# Mutating a minibinder against a RimJ/RimL family N-acetyltransferase

The target is a RimJ/RimL family protein N-acetyltransferase from Actinomycetes.

Target sequence: MTADDDGRERDLTSPPGSAAVRLVPLPPAALTALLSGDMAQADAIAGVALPGYFLDSTLRRVWRLHRDRLVVMPDSAPWSVHVAVVECEDIAVGHGGFHGPPDEDGRVEVGYSVAPTHRRRGYAKAIMAELMRRAAEHHAVRLVRATIAPDNAASLRTIAGYGFSRVATHVNAQGRPECIFEAPALAR

Starting binder: MLRLEDDDVRITATIDGSTAHVEIFDKRSGRTYLIVLENINKGRAKVVFPLADGSEVEVRASNGELRIAVRMPGQPPRLQGRLRS

Modelled complex:
């Protein structure tokens, strides 16, 4: 974070006419197709043309973990990975979801990314808004967690305004620092 | 200072004011996890780290107390300890 006030994004939390997204679940069959490199089958099952970056090797662990959880625990589908589709254009721009159902403390962890070709258009904020809305509506959810690298300024800006506080830092399995942020799931 | 150790893991922890520092050394993989938990006197935190042997280290802080437990998922802890600020 810079001390320069010009480094702050001038953004409303809900810009007018903004890119609202819907989150469409990726069932195990779609995740299996992605892991096999079969984009045509993945698109068919998802019902929308998925971004090509879903085949990047960096996402394979994400798809595998969610598929394996869904196979063992199908009722966890609301707490799994979803494709983010722009409401008015039916275009898939990224993914978002939770890394499993609420734990015994009512905590869920969010994860998301936007396809490189669709970045800086408000889609990350739209995905985060929808995830926070879903967390707030569910009676078993008390806390939302986001794990963000300290140099990931875009993700730090995306969580701003939701009451996230850094609760811990650690070094991940790849030896890189991560900050763990948590916010209350604000109910209405 | 809290120290927990067995054949598979070594854990040390200290509290400095409202901040807890935890080091977890996984003897099987040679991996070290370094964790800083903040605002432990008023806040709450829980972080879980997998070990190479399939067990987990749960690090939990609340009300100025740090609690650490090592267990196989679904089983009672094989190591545990507490530390207060």
């Amino acid at each position: 974070m810079t001390a320069d006030d010009d480094g702050r994004e001038r953004d409303l939390t809900s810009p007018p006419g903004s890119a609202a997204v819907r989150l469409v679940p990726l069932p195990p069959a779609a995740l299996t197709a992605l892991l096999s490199g079969d984009m045509a089958q993945a698109d068919a099952i998802a019902g929308v043309a998925l971004p090509g970056y879903f085949l990047d090797s960096t996402l394979r662990r994400v798809w595998r973990l969610h598929r394996d959880r869904l196979v063992v625990m199908p009722d966890s589908a609301p707490w799994s990975v979803h494709v983010a589709v722009v409401e008015c254009e039916d275009i898939a721009v990224g993914h978002g979801g939770f890394h499993g159902p609420p734990d015994e403390d009512g905590r869920v962890e969010v994860g998301y990314s936007v396809a490189p070709t669709h970045r800086r258009r408000g889609y990350a904020k739209a995905i985060m808004a929808e995830l926070m809305r879903r967390a707030a509506e569910h009676h078993a959810v008390r806390l939302v967690r986001a794990t963000i690298a300290p140099d990931n300024a875009a993700s730090l800006r995306t969580i701003a305004g939701y009451g996230f506080s850094r609760v811990a830092t650690h070094v991940n399995a790849q030896g890189r620092p991560e900050c763990i942020f948590e916010a209350p799931a604000l109910a209405r | 200072m809290l120290r927990l150790e067995d054949d598979d893991v070594r854990i040390t922890a200290t509290i400095d004011g409202s901040t807890a520092h935890v080091e977890i050394f996984d003897k099987r993989s040679g991996r070290t996890y370094l964790i800083v938990l903040e605002n432990i006197n008023k806040g709450r935190a829980k972080v879980v780290f997998p070990l190479a042997d399939g067990s987990e280290v749960e690090v939990r802080a609340s009300n100025g107390e740090l609690r650490i437990a090592v267990r196989m998922p679904g089983q009672p802890p094989r190591l545990q300890g507490r530390l207060r600020s």

All structures and outcomes here are computed predictions, not measurements, and real binding may differ.

## The charged contacts

What does K46W, on the binder's fifth strand, do to the starting design? Predicted binding is weaker. K46 forms salt bridges with an acidic target loop, D103, E104 and D105, and its backbone hydrogen-bonds to target R145, although its charge also lies near target R107. With bulky, neutral tryptophan, the binder cannot be placed reliably. The starting design remains the incumbent, the best so far and the base for the next mutation.

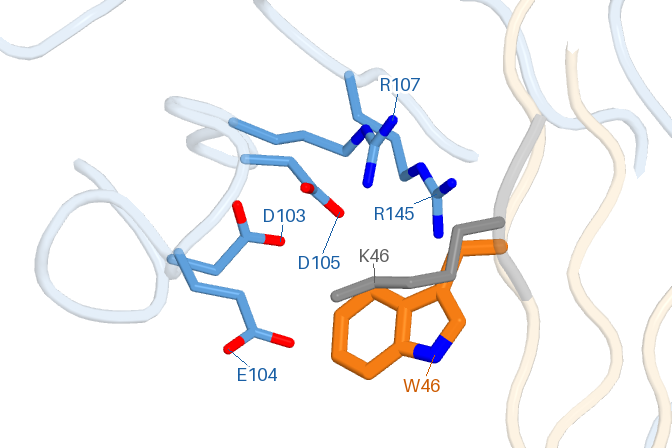
K46W beside target D103, E104, D105, R107 and R145, with the old side chain gray, the new one orange and target residues blue. Dashes in these pictures mark polar contacts in a single prediction; some don't hold up in repeat predictions, and the text doesn't count them.

Does the slimmer, polar glutamine of K46Q suit the position? This also weakens predicted binding, and the binder's placement is uncertain. Glutamine keeps much of lysine's reach and can donate hydrogen bonds, but it cannot form salt bridges, which points to charge as the missing property.

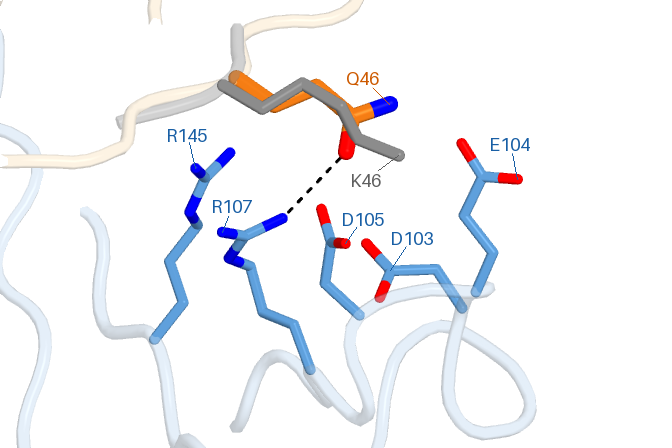
K46Q with target D103, E104, D105, R107 and R145.

What happens when E38W/K46G changes the fourth and fifth strands together? The variant is predicted to bind more weakly. In the incumbent, E38 forms a salt bridge with target R166 and pairs its backbone with target V167. Tryptophan removes that charge, while glycine removes the lysine side chain and may loosen the strand. No dependable arrangement emerges, and the mutations' shares of the loss cannot be separated.

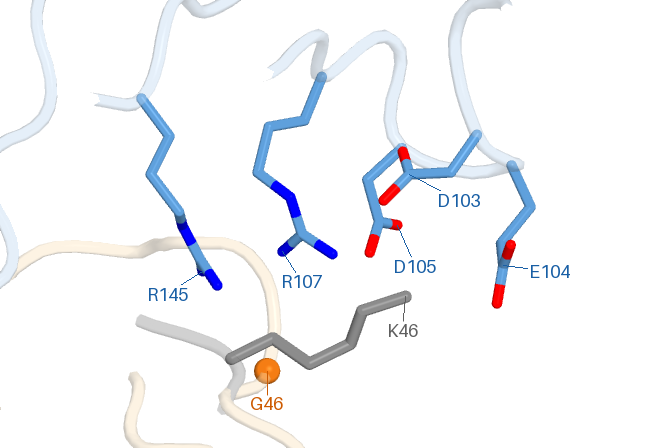
K46G, from E38W/K46G, with target D103, E104, D105, R107 and R145.

How about R31M/E38Q, which trades charged side chains on the fourth strand for neutral ones of similar size? Predicted binding falls below the incumbent's, and the docking is unresolved. Binder R31 had rested against target A173. Glutamine resembles E38 in shape but gives up its salt bridge to target R166, a plausible cost, though R31M may contribute.

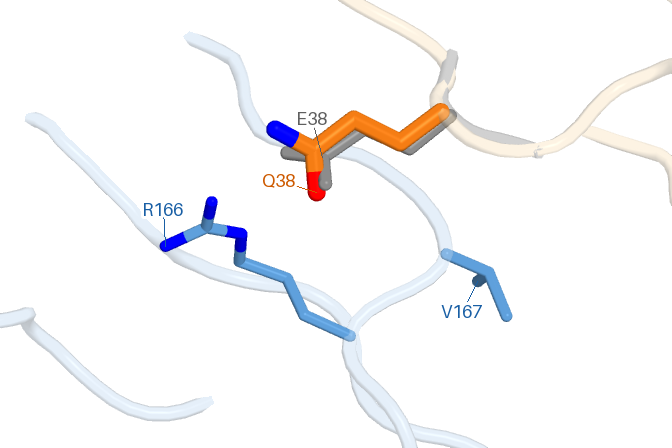
E38Q near target R166 and V167, with the variant laid onto the incumbent's pose.

Does R60T, on the sixth strand, make a difference? Predicted binding stays about the same, so R60 is retained. Arginine forms salt bridges with target E104 and D105, whereas threonine finds no lasting partner, and binder K46 also loses its bridge to target D103. Meanwhile, binder L34 gains a backbone hydrogen bond with target V171, and binder I35 settles against target H170. These gains may offset the lost charge pairs.

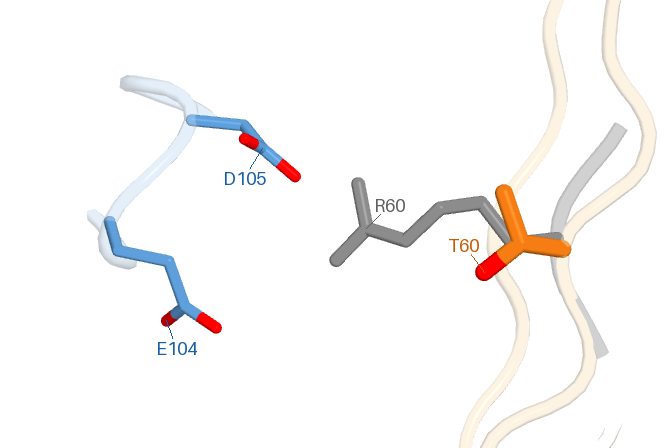
R60T beside target E104 and D105.

Can a hydrophobic side chain serve, as in K46L? Binding is predicted to be weaker, with no trustworthy placement. Leucine mimics the hydrocarbon part of lysine but offers nothing to the target's acidic loop, where covering carboxylates with a nonpolar group would probably be costly.

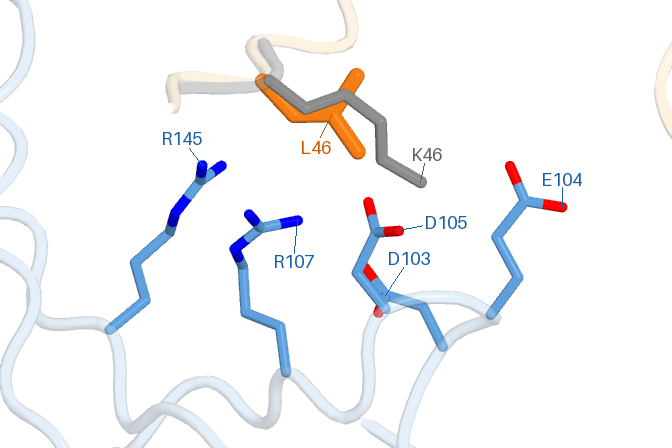
K46L among target D103, E104, D105, R107 and R145.

And the short amide of K46N? The result is weaker predicted binding, and the new contacts cannot be read with confidence. Asparagine has neither lysine's reach nor its charge. Since aromatic, aliphatic and polar replacements all lose ground, the likeliest common cause is the missing positive charge beside the target's acidic loop.

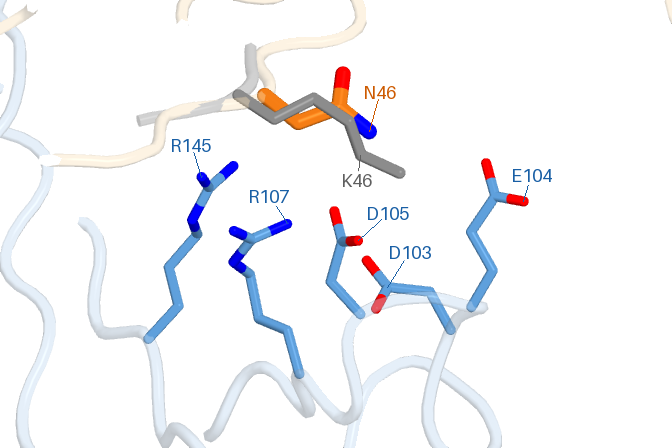
K46N with target D103, E104, D105, R107 and R145.

## The strand pairing and the side chains beside it

Does it matter if L37I swaps a fourth-strand leucine for its isomer? It does: predicted binding is weaker. L37 only grazes target V167 and A168, and the variant has no reliable docking, so the contacts do not explain the loss. Branching closer to the backbone might disturb the binder's own packing.

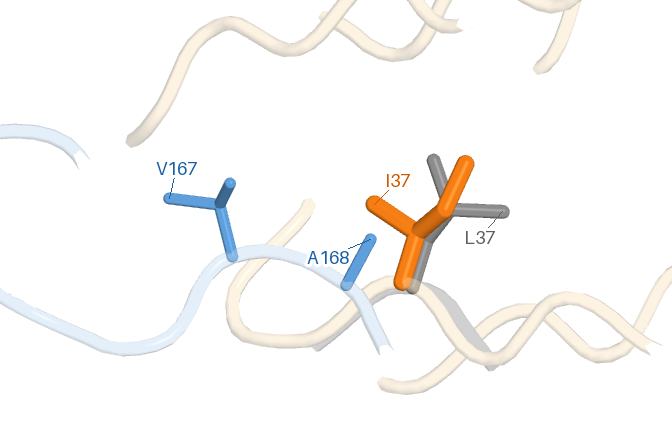
L37I next to target V167 and A168.

What does V36T do, one position earlier? Predicted binding is stronger, and this variant becomes the incumbent. Threonine keeps valine's backbone hydrogen bond with target T169. Elsewhere, binder I35 comes to lie against target H170, while binder R44 approaches the like-charged target R142. Threonine retains a branched shape that suits strands, and its hydroxyl may fit this polar neighborhood better, although no new side-chain bond appears.

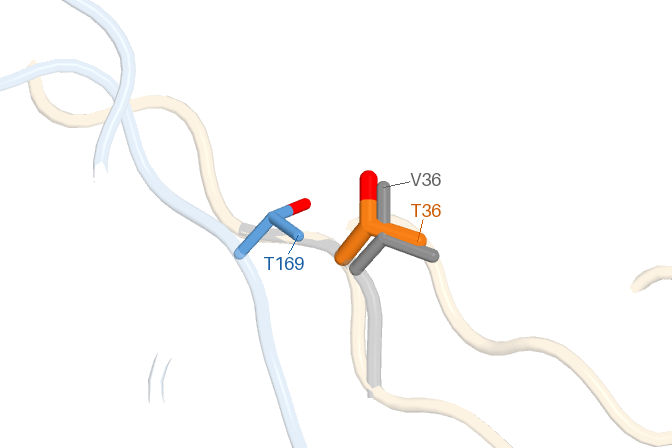
V36T opposite target T169.

With T36 in place, how does A45I/V47L on the fifth strand fare? It strengthens predicted binding, and both mutations carry forward. Where A45 only brushed target V167, I45 packs against it, and L47 keeps valine's contact with target I180. Binder R44 gains a backbone hydrogen bond to target R107. Binder K46 loses its bridges to target D103 and D105 but escapes the like charge of R107. Fuller hydrophobic packing may explain the gain, though neither mutation can be credited alone.

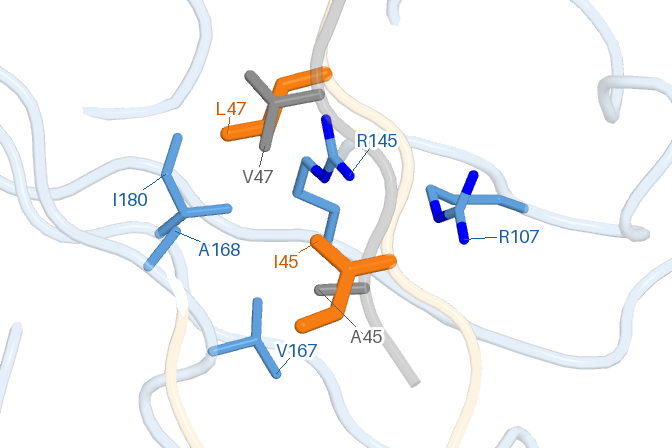
A45I/V47L with target R107, R145, V167, A168 and I180.

What if L47D puts a charge on that strand? Predicted binding is far weaker, and the binder no longer has a well-defined position. Both valine and leucine here lie against the nonpolar target I180. Aspartate would probably have to shed water to occupy that spot, with little to repay the cost.

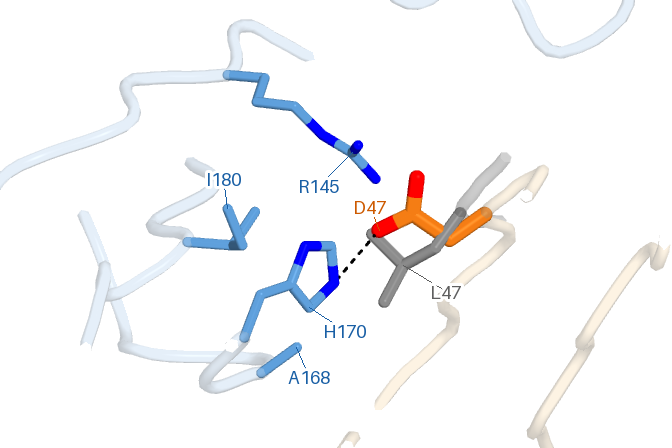
L47D amid target R145, A168, H170 and I180.

## Around target H170 and the nearby loop

How does a threonine fare at another fourth-strand position, in I35T? It leaves predicted binding weaker than the incumbent's. T35 still touches target H170 and adds a hydrogen bond to the backbone of target T169, while binder R31 gains one to the backbone of target A173. Those contacts do not account for the loss. Perhaps isoleucine's nonpolar surface is worth more than bonds that water could also supply.

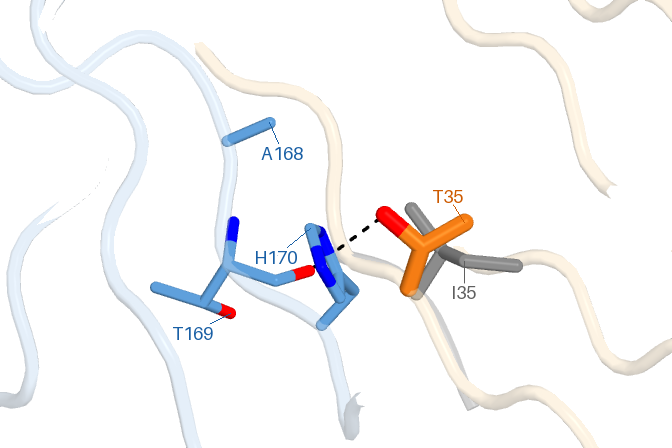
I35T beside target A168, T169 and H170.

What about R31M/I35Y, which brings an aromatic ring to that position? The pair weakens predicted binding. M31 only skims target A173, where arginine packed. Y35 still meets target H170, but binder L47 loses contact with target I180, binder F49 leaves H170, and binder R44 loses its backbone bond to target R107. The ring may crowd its neighbors away from the target, although this trial does not isolate it.

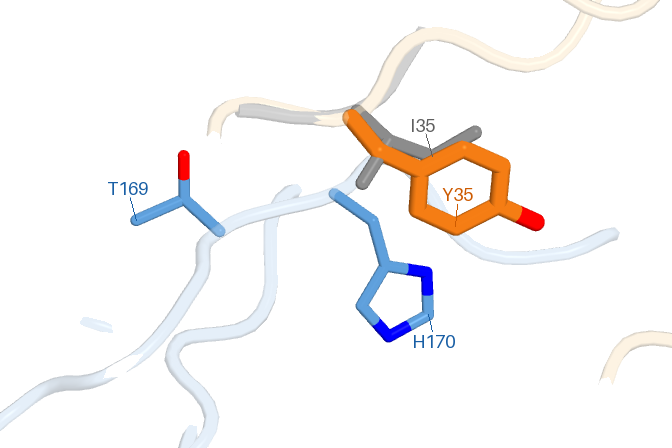
I35Y, from R31M/I35Y, with target T169 and H170.

What follows from making L37W/K46N in the current incumbent? Predicted binding becomes much weaker, with no credible placement. Here K46 still bridges to target E104 and bonds through its backbone to target R145, while L37 lightly touches target V167 and A168. K46N was already unfavorable alone in the starting design. Tryptophan's bulk may add a packing problem, but its share is unknown.

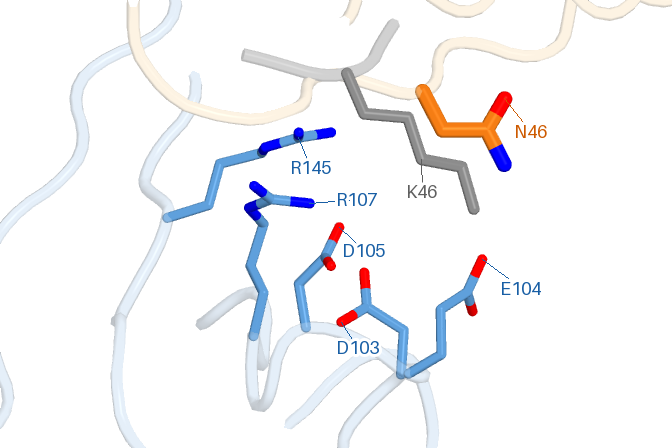
K46N, from L37W/K46N, with target D103, E104, D105, R107 and R145.

Does the added hydroxyl of F49Y, on the fifth strand, change anything? Stronger predicted binding makes this variant the incumbent. Tyrosine preserves phenylalanine's packing against target H170 and adds a hydrogen bond to that residue. Histidine offers both a flat ring and polar nitrogens, so the gain plausibly comes from adding a polar bond without giving up nonpolar surface.

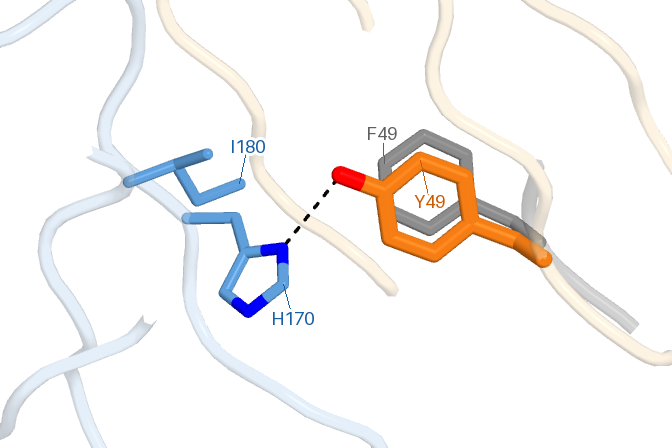
F49Y near target H170 and I180.

How does the larger ring of Y33W perform on the fourth strand? Predicted binding is essentially unchanged, and Y33 stays. Tyrosine lies against target N172 and A173, and tryptophan extends that contact to target V171. The wider footprint brings no clear benefit, suggesting that tyrosine already covers the useful surface.

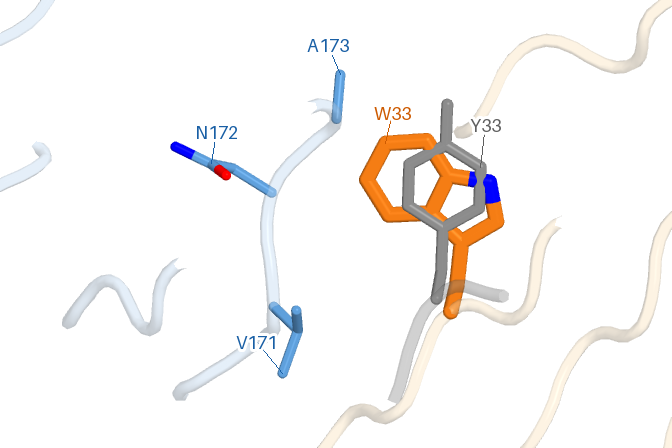
Y33W alongside target V171, N172 and A173.

What does R31L do, exchanging a long, charged side chain for a shorter, nonpolar one? Predicted binding holds about level, so the incumbent keeps R31. Arginine rests on target A173, which leucine scarcely reaches. Neither that contact nor the charge seems to contribute much in this design.

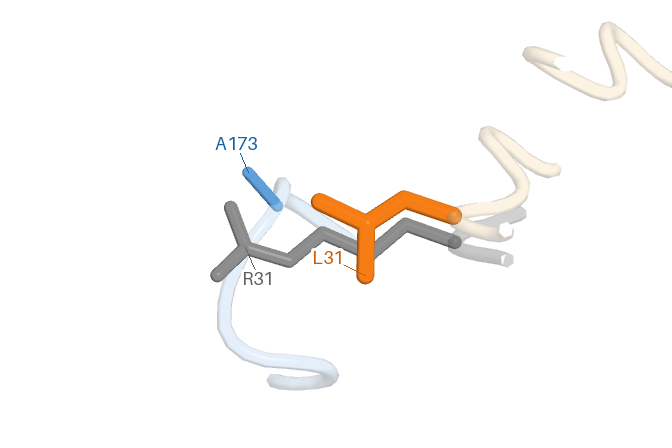
R31L next to target A173.

## The interface as a whole

The best design carries V36T/A45I/V47L/F49Y. Its predicted binding is far stronger than the starting design's, and its interface is modelled with confidence.

Final binder: MLRLEDDDVRITATIDGSTAHVEIFDKRSGRTYLITLENINKGRIKLVYPLADGSEVEVRASNGELRIAVRMPGQPPRLQGRLRS

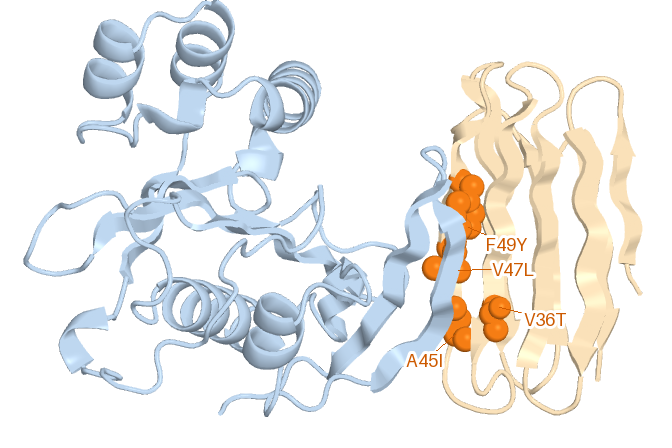
The whole final complex, with the target pale blue, the binder pale orange and the side chains that differ from the start as orange spheres.

The predictions favor a binder that lays its fourth strand along the target's strand, with backbone hydrogen bonds from binder L34, T36 and E38 to target V171, T169 and V167, respectively. Threonine is preferred to valine at binder position 36. Beside this pairing, they favor aliphatic side chains, with binder I45 on target V167, L47 on target I180 and I35 on target H170, plus a tyrosine at 49 that both packs against and hydrogen-bonds to that histidine.

Among the charges, they favor lysine at binder position 46, facing the target's acidic loop, and probably glutamate at 38 for target R166, although E38 was only changed in combination. Binder positions 31, 33 and 60 tolerate the single mutations tried. The changes to avoid, by these predictions, are a neutral residue at 46, aspartate at 47, isoleucine in place of L37, and threonine or possibly a large ring at 35.